Side-chain changes in an antibody Fv against a phage protein

The target was a phage protein of bacterial source, with this sequence: MNYEKYNGWSNYATWRINLELFSDMDVTDYFDELPTTEMLEEYVENVVFDYAGHFGLVEDYARAFLNNVNYYEILEHIKENYEHDKATENEE

The binder was an antibody Fv, which began as: VH: EVKLVESGGGLVQPGGSLTLSCATSGFTSELAIEYWVRQTPEKRLEWVAYIFEVFGVIYYSDAVKGRFTISRDNAKNTLFLQMSRLKSEDTAVYYCARFEIRPKEYWGQGTSVTVSS VL: DVVMTQTPLSLPVSLGDQASISCRSSQSLLYSDGNNLLHWYLQKPGQSPKLLIYKASNRLSGVPDRFSGSGSGTDFTLKISRVEAEDLGVYFCSQSLKDSPPTFGGGTKLEIK

Modelled complex:
Amino acid sequence: MNYEKYNGWSNYATWRINLELFSDMDVTDYFDELPTTEMLEEYVENVVFDYAGHFGLVEDYARAFLNNVNYYEILEHIKENYEHDKATENEE
Amino acid sequence: EVKLVESGGGLVQPGGSLTLSCATSGFTSELAIEYWVRQTPEKRLEWVAYIFEVFGVIYYSDAVKGRFTISRDNAKNTLFLQMSRLKSEDTAVYYCARFEIRPKEYWGQGTSVTVSS
Amino acid sequence: DVVMTQTPLSLPVSLGDQASISCRSSQSLLYSDGNNLLHWYLQKPGQSPKLLIYKASNRLSGVPDRFSGSGSGTDFTLKISRVEAEDLGVYFCSQSLKDSPPTFGGGTKLEIK
Repeated sequence: MNYEKYNGWSNYATWRINLELFSDMDVTDYFDELPTTEMLEEYVENVVFDYAGHFGLVEDYARAFLNNVNYYEILEHIKENYEHDKATENEE
Repeated sequence: EVKLVESGGGLVQPGGSLTLSCATSGFTSELAIEYWVRQTPEKRLEWVAYIFEVFGVIYYSDAVKGRFTISRDNAKNTLFLQMSRLKSEDTAVYYCARFEIRPKEYWGQGTSVTVSS
Repeated sequence: DVVMTQTPLSLPVSLGDQASISCRSSQSLLYSDGNNLLHWYLQKPGQSPKLLIYKASNRLSGVPDRFSGSGSGTDFTLKISRVEAEDLGVYFCSQSLKDSPPTFGGGTKLEIK
């Protein structure tokens, strides 16, 4: 069992997906509400497989990669940013 | 911006060897498939080899399997195609290409390989 | 291997015309996820090929909406609603099925009448 973090995240796959898909995302613009882990997983799968499946040979490997993603950890990061943004809007 | 620059093409005798290089720069994602496609003198496009290094995936066309080797030097950001036991039917312009999962496909300008006695 | 057959081999047009290019595969390109693994490339004179449309109908970012792809299974079509000078060149279809090597069609040259 590997307990080491990757750049402060549980594993490489979780860090990479957050970096690639969410680090520059405007959560308010895309989601009307705080997403669930199921909504995050669906979004990630739609984005990755819309483009990565361009070569069908690699699709199974991309699925194996995504099975390592901790969507709960990504959601907690999104919650923190969402709560901060709502607090900032209300301070005016 | 992403740039791909091929080099190493030239004239070679049948049975000879040649190594093509594809220097990559400016890429925005490590989640990418890199590949070689060749264009014959008849202008047909033929797939040669793929590498998706993050997943450890390498594939070759039947026409080159056992004779060509695709590899990557991550320190130099360079993709290679080592070609051996070259035949006249390997004569082509060789393109390297990169398809990033956050969605852009990039091609080099190509390098010419001529196998002739 | 999956054979990709394009028609016509040459398509002369006037600027502003609609153009239609056909691609037929020797076996179904429909993948288990409901997508067709059929792609369209354009090679302009003196340039490398560039991807235009992936999975039969999805335009890559930056590709004008006058390009549209359609079809399923073994029969696919690329349409250009109003041909512009920058659209001239050779169009290739390709397939990327999981269990076979990728292959390309023979190409269709779009040229001025």

The site on the target was almost entirely helical. It took in residues from Tyr12 to Leu21 and from Tyr43 to Phe65, with Phe55 in a loop, and mixed hydrophobic side chains with several acidic ones. Numbering here is sequential along each chain and follows no antibody scheme. All structures and effects on binding were predicted by computation, and none was measured. Each mutant was compared with the parent sequence, meaning the best design at that point.

Mutant 1. Binding-wise, the heavy F52I mutant, in CDR-H2, was predicted to be unchanged. Heavy Phe52 had rested against target Val58, and isoleucine did the same, suggesting that this contact did not need an aromatic ring. The parent sequence was kept.

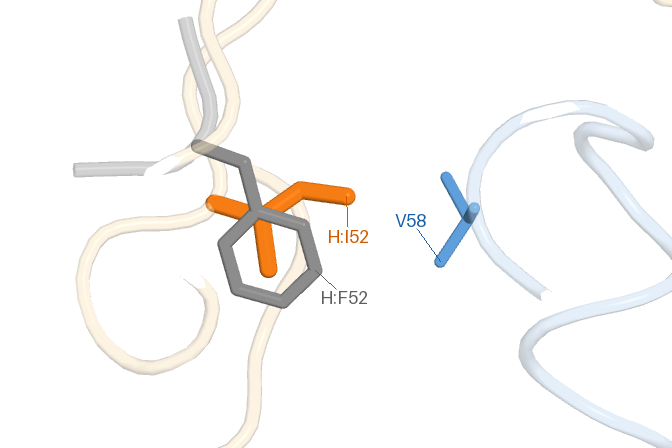
Heavy F52I beside target Val58, with the old side chain in gray, the new one in orange and the target in blue. Only one of the repeated predictions is pictured each time, with dashes for its possible hydrogen bonds; the text goes by what most predictions agree on, which may be fewer bonds.

Mutant 2. In the presence of heavy F55M, also in CDR-H2, modelled binding appeared unaffected. Methionine covered target Tyr61, Ala62 and Phe65, as heavy Phe55 had. A long, flexible hydrophobic side chain could apparently stand in for the ring. The change was not adopted.

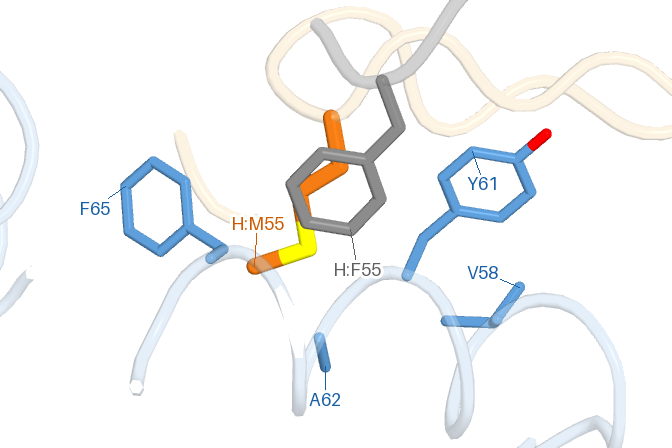
Heavy F55M with target Val58, Tyr61, Ala62 and Phe65.

Mutant 3. By the model's reckoning, the heavy R102K mutant, in CDR-H3, was as good a binder as the parent sequence, which stayed in place. Lysine kept the arginine's hydrogen bond to the backbone of target Glu20 but gave up its contact with target Leu21. That contact seemed dispensable, although a new hydrogen bond from light Tyr31 to target Glu59 may have compensated.

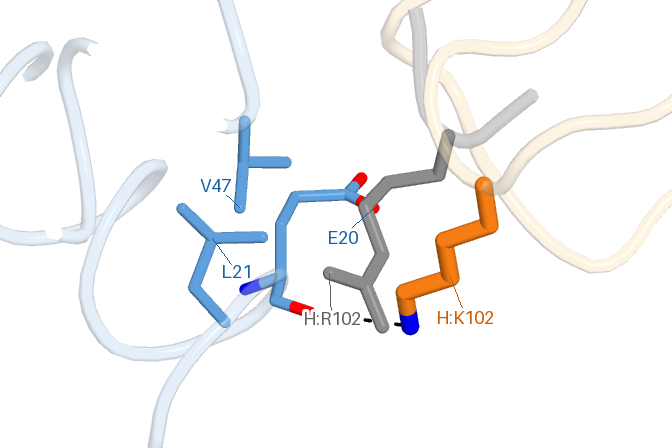
Heavy R102K with target Glu20, Leu21 and Val47.

Mutant 4. The heavy Y59E change, in CDR-H2, left predicted binding about the same. Glutamate lay against target Leu57 as the tyrosine had, probably using its short hydrocarbon stem, and light Lys55 gained a salt bridge with target Asp50. The parent sequence was retained.

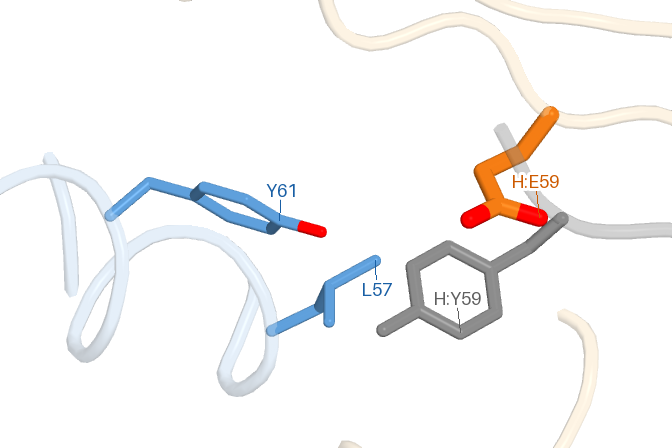
Heavy Y59E with target Leu57 and Tyr61.

Mutant 5. With heavy Y50V in CDR-H2, computed binding appeared unaffected. Heavy Tyr50 had leaned on target Phe55, whereas the shorter valine made no lasting contact with the target. Other residues, including heavy Ile33, still met target Phe55, which may explain why a small nonpolar replacement was tolerated. It was not carried forward.

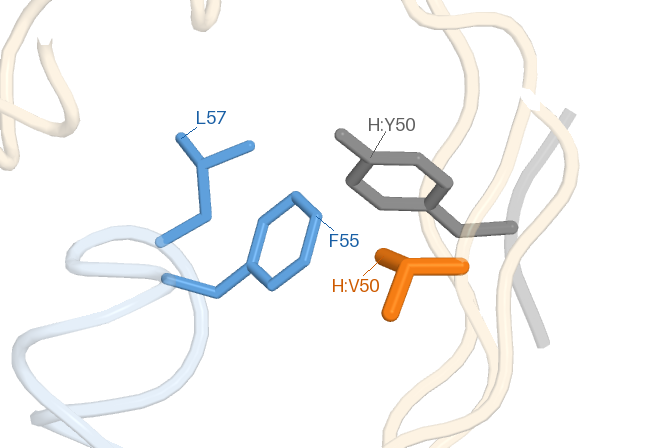
Heavy Y50V with target Phe55 and Leu57.

Mutant 6. By the model's reckoning, light Y31D, in CDR-L1, gave a far stronger binder than the parent sequence. The tyrosine had only grazed target Gly56, Glu59 and Asp60. The aspartate sat near the like charge of target Glu59, so its own contacts did not explain the gain. Elsewhere, heavy Ile33 and Phe52 settled against target Tyr51, the former adding a backbone hydrogen bond, while heavy Tyr35, Arg102 and Pro103 lost interactions. The benefit may have come from this rearrangement. The mutant became the parent sequence.

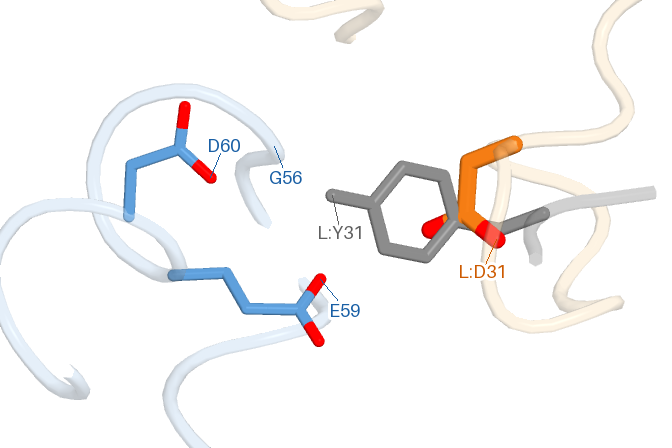
Light Y31D with target Gly56, Glu59 and Asp60.

Mutant 7. Binding-wise, the heavy P103L mutant, in CDR-H3, was predicted to be improved. In the parent sequence, heavy Pro103 no longer touched the target consistently, whereas leucine reached target Tyr51. The longer nonpolar side chain probably covered more of that ring, outweighing the lost contact between heavy Phe52 and target Val58. The change was carried forward alongside light Y31D.

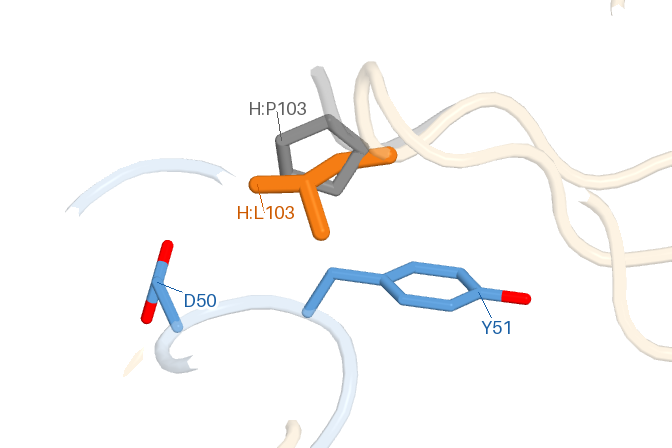
Heavy P103L with target Asp50 and Tyr51.

Mutant 8. In the presence of heavy Y50K, in CDR-H2, predicted binding appeared greatly diminished. The tyrosine had contacted target Phe55, but the mutant could not be placed reliably on the target, so its contacts were unknown. Since valine had been tolerated here earlier, the likelier cause was a charge in hydrophobic surroundings rather than loss of the ring. The parent sequence stood.

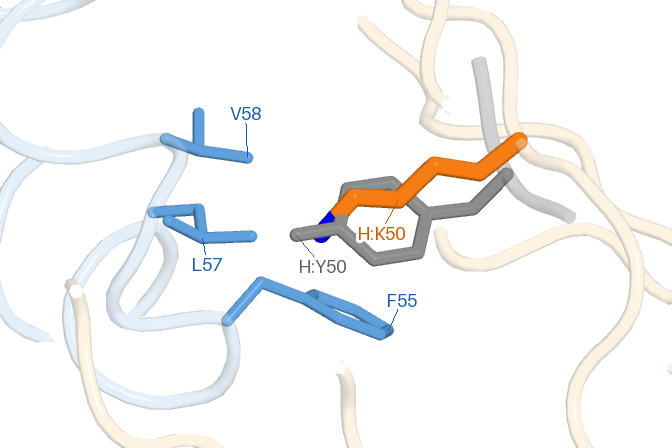
Heavy Y50K with target Phe55, Leu57 and Val58.

Mutant 9. The model rated heavy F55W, in CDR-H2, as good a binder as the parent sequence. Like phenylalanine, tryptophan touched target Val58, Ala62 and Phe65, but it traded target Tyr61 for Val48 and Tyr51. This hydrophobic patch seemed to accommodate the larger ring without rewarding it, and phenylalanine was kept.

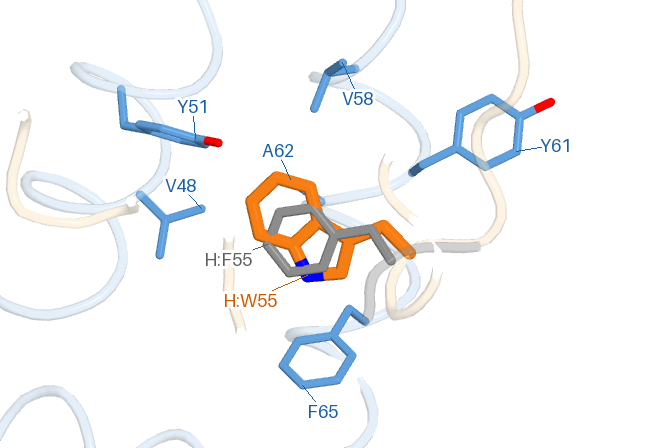
Heavy F55W with target Val48, Tyr51, Val58, Tyr61, Ala62 and Phe65.

Mutant 10. For the heavy A32V mutant, in CDR-H1, predicted binding was essentially unchanged. Alanine and valine both merely brushed target Tyr51, so the added methyl groups apparently found little to cover. Contacts gained elsewhere, with target Phe55 and the backbone of Phe49, brought no evident advantage. The change was set aside.

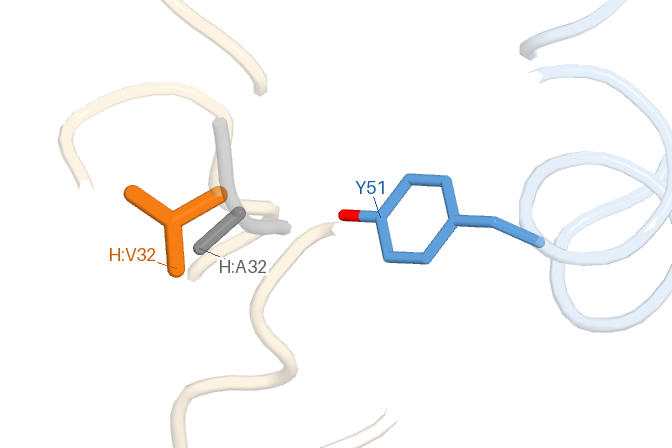
Heavy A32V with target Tyr51.

Mutant 11. With heavy L31D in CDR-H1, modelled binding appeared sharply diminished. Leucine had lain against target Arg16 and Glu20, presumably along their hydrocarbon portions. The mutant yielded no dependable bound arrangement, so any explanation was tentative: aspartate would remove that nonpolar cover and bring a negative charge near target Glu20. Leucine stayed in the parent sequence.

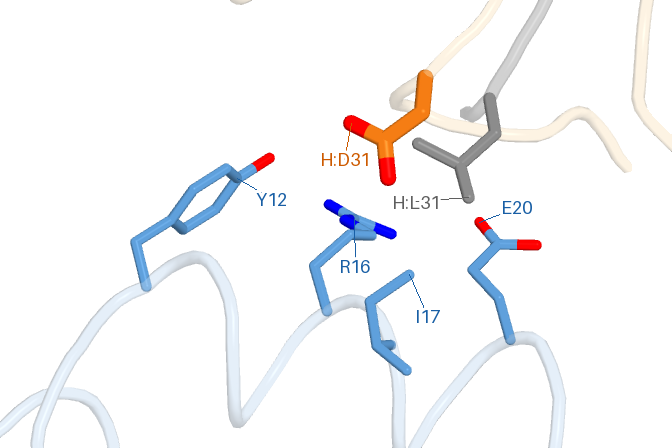
Heavy L31D, laid onto the pose of the parent sequence, with target Tyr12, Arg16, Ile17 and Glu20.

Mutant 12. By the model's reckoning, the heavy F55V mutant, in CDR-H2, was a far weaker binder than the parent sequence. Valine still met target Tyr61 and Phe65 but fell short of target Val58 and Ala62. Backbone hydrogen bonds from heavy Ile33 and Phe99 to target Tyr51 also disappeared. Given that methionine and tryptophan had both served, the position seemed to need reach as well as hydrophobicity. The change was dropped.

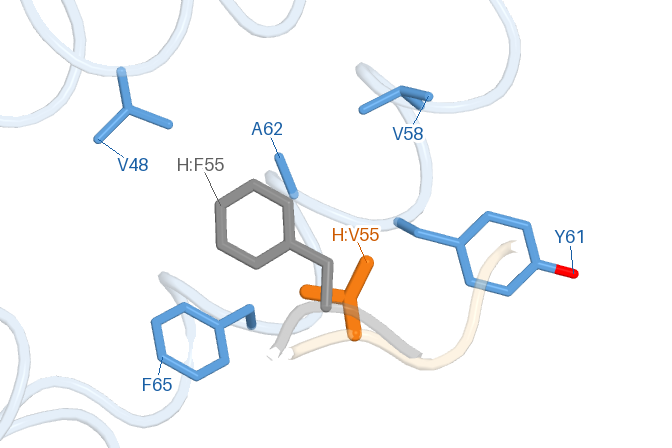
Heavy F55V with target Val48, Val58, Tyr61, Ala62 and Phe65.

Mutant 13. Binding-wise, the heavy F52H mutant, in CDR-H2, was computed to be improved. Heavy Phe52 had by now been resting on target Tyr51, whereas histidine hydrogen-bonded to that residue and touched target Val58. Heavy Ile101 also gained contact with target Leu21 and Val47, although heavy Ile33 and Phe99 lost their backbone hydrogen bonds to target Tyr51. A compact polar ring plausibly suited the tyrosine hydroxyl, offering a bond that neither phenylalanine nor isoleucine could. This mutant became the parent sequence.

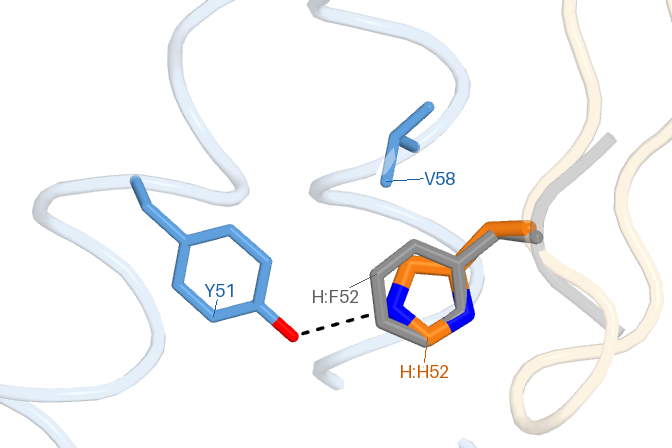
Heavy F52H with target Tyr51 and Val58.

Mutant 14. In the presence of heavy G56S, in CDR-H2, predicted binding appeared unaffected. Glycine and serine each made only glancing contact with target Tyr61, so the new hydroxyl seemed to have no partner on the target. Glycine was retained.

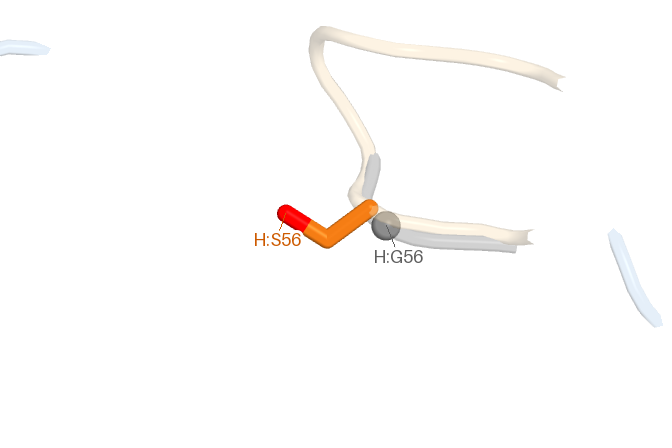
Heavy G56S, with no target residue near enough to be drawn.

Mutant 15. The model put heavy F99L, in CDR-H3, level with the parent sequence as a binder. Leucine preserved the phenylalanine's contacts with target Tyr51 and His54, which suggested that nonpolar bulk mattered more here than aromaticity. The parent sequence was kept.

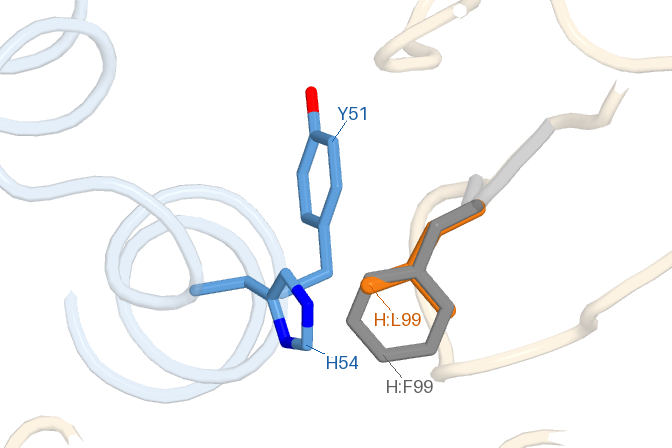
Heavy F99L with target Tyr51 and His54.

The best design combined light Y31D, heavy P103L and heavy F52H. It was predicted to bind far better than the starting Fv, and its interface was modelled with confidence.

Its sequence was: VH: EVKLVESGGGLVQPGGSLTLSCATSGFTSELAIEYWVRQTPEKRLEWVAYIHEVFGVIYYSDAVKGRFTISRDNAKNTLFLQMSRLKSEDTAVYYCARFEIRLKEYWGQGTSVTVSS VL: DVVMTQTPLSLPVSLGDQASISCRSSQSLLDSDGNNLLHWYLQKPGQSPKLLIYKASNRLSGVPDRFSGSGSGTDFTLKISRVEAEDLGVYFCSQSLKDSPPTFGGGTKLEIK

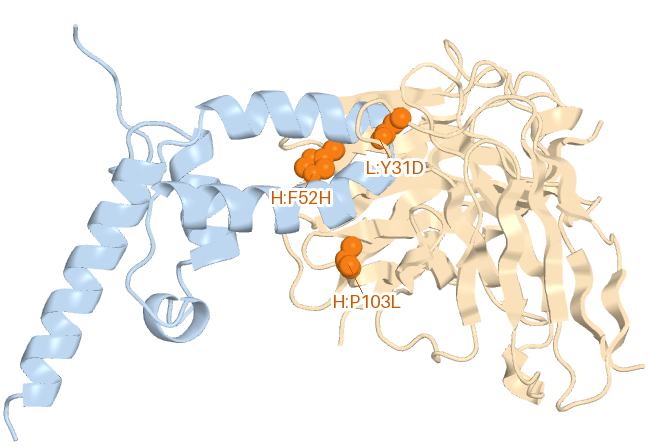
The whole final complex, with the target in pale blue, the binder in pale orange and the side chains changed by light Y31D, heavy P103L and heavy F52H as orange spheres.

Overall, the predictions favored a binder that surrounded target Tyr51 with nonpolar side chains, from heavy Ile33, Phe99, Ile101 and Leu103, and gave it a hydrogen-bonding partner in heavy His52. Leucine served about as well at heavy position 99. The target patch around Ala62 and Phe65 called for a long or large hydrophobic residue at heavy position 55, whether phenylalanine, methionine or tryptophan, while heavy Leu31 suited the surface of target Arg16 and Glu20.

On the light chain, the predictions favored aspartate over tyrosine at position 31, probably for indirect reasons. Light Tyr54, Ser96, Lys98 and Asp33 supplied polar links to target Asp50, the backbone around His54, Asp60 and Arg63, respectively, though none was varied. The changes tried at heavy positions 32, 56, 59 and 102 made little difference. What the predictions argued against was lysine at heavy position 50, aspartate at heavy position 31 and a side chain as short as valine at heavy position 55.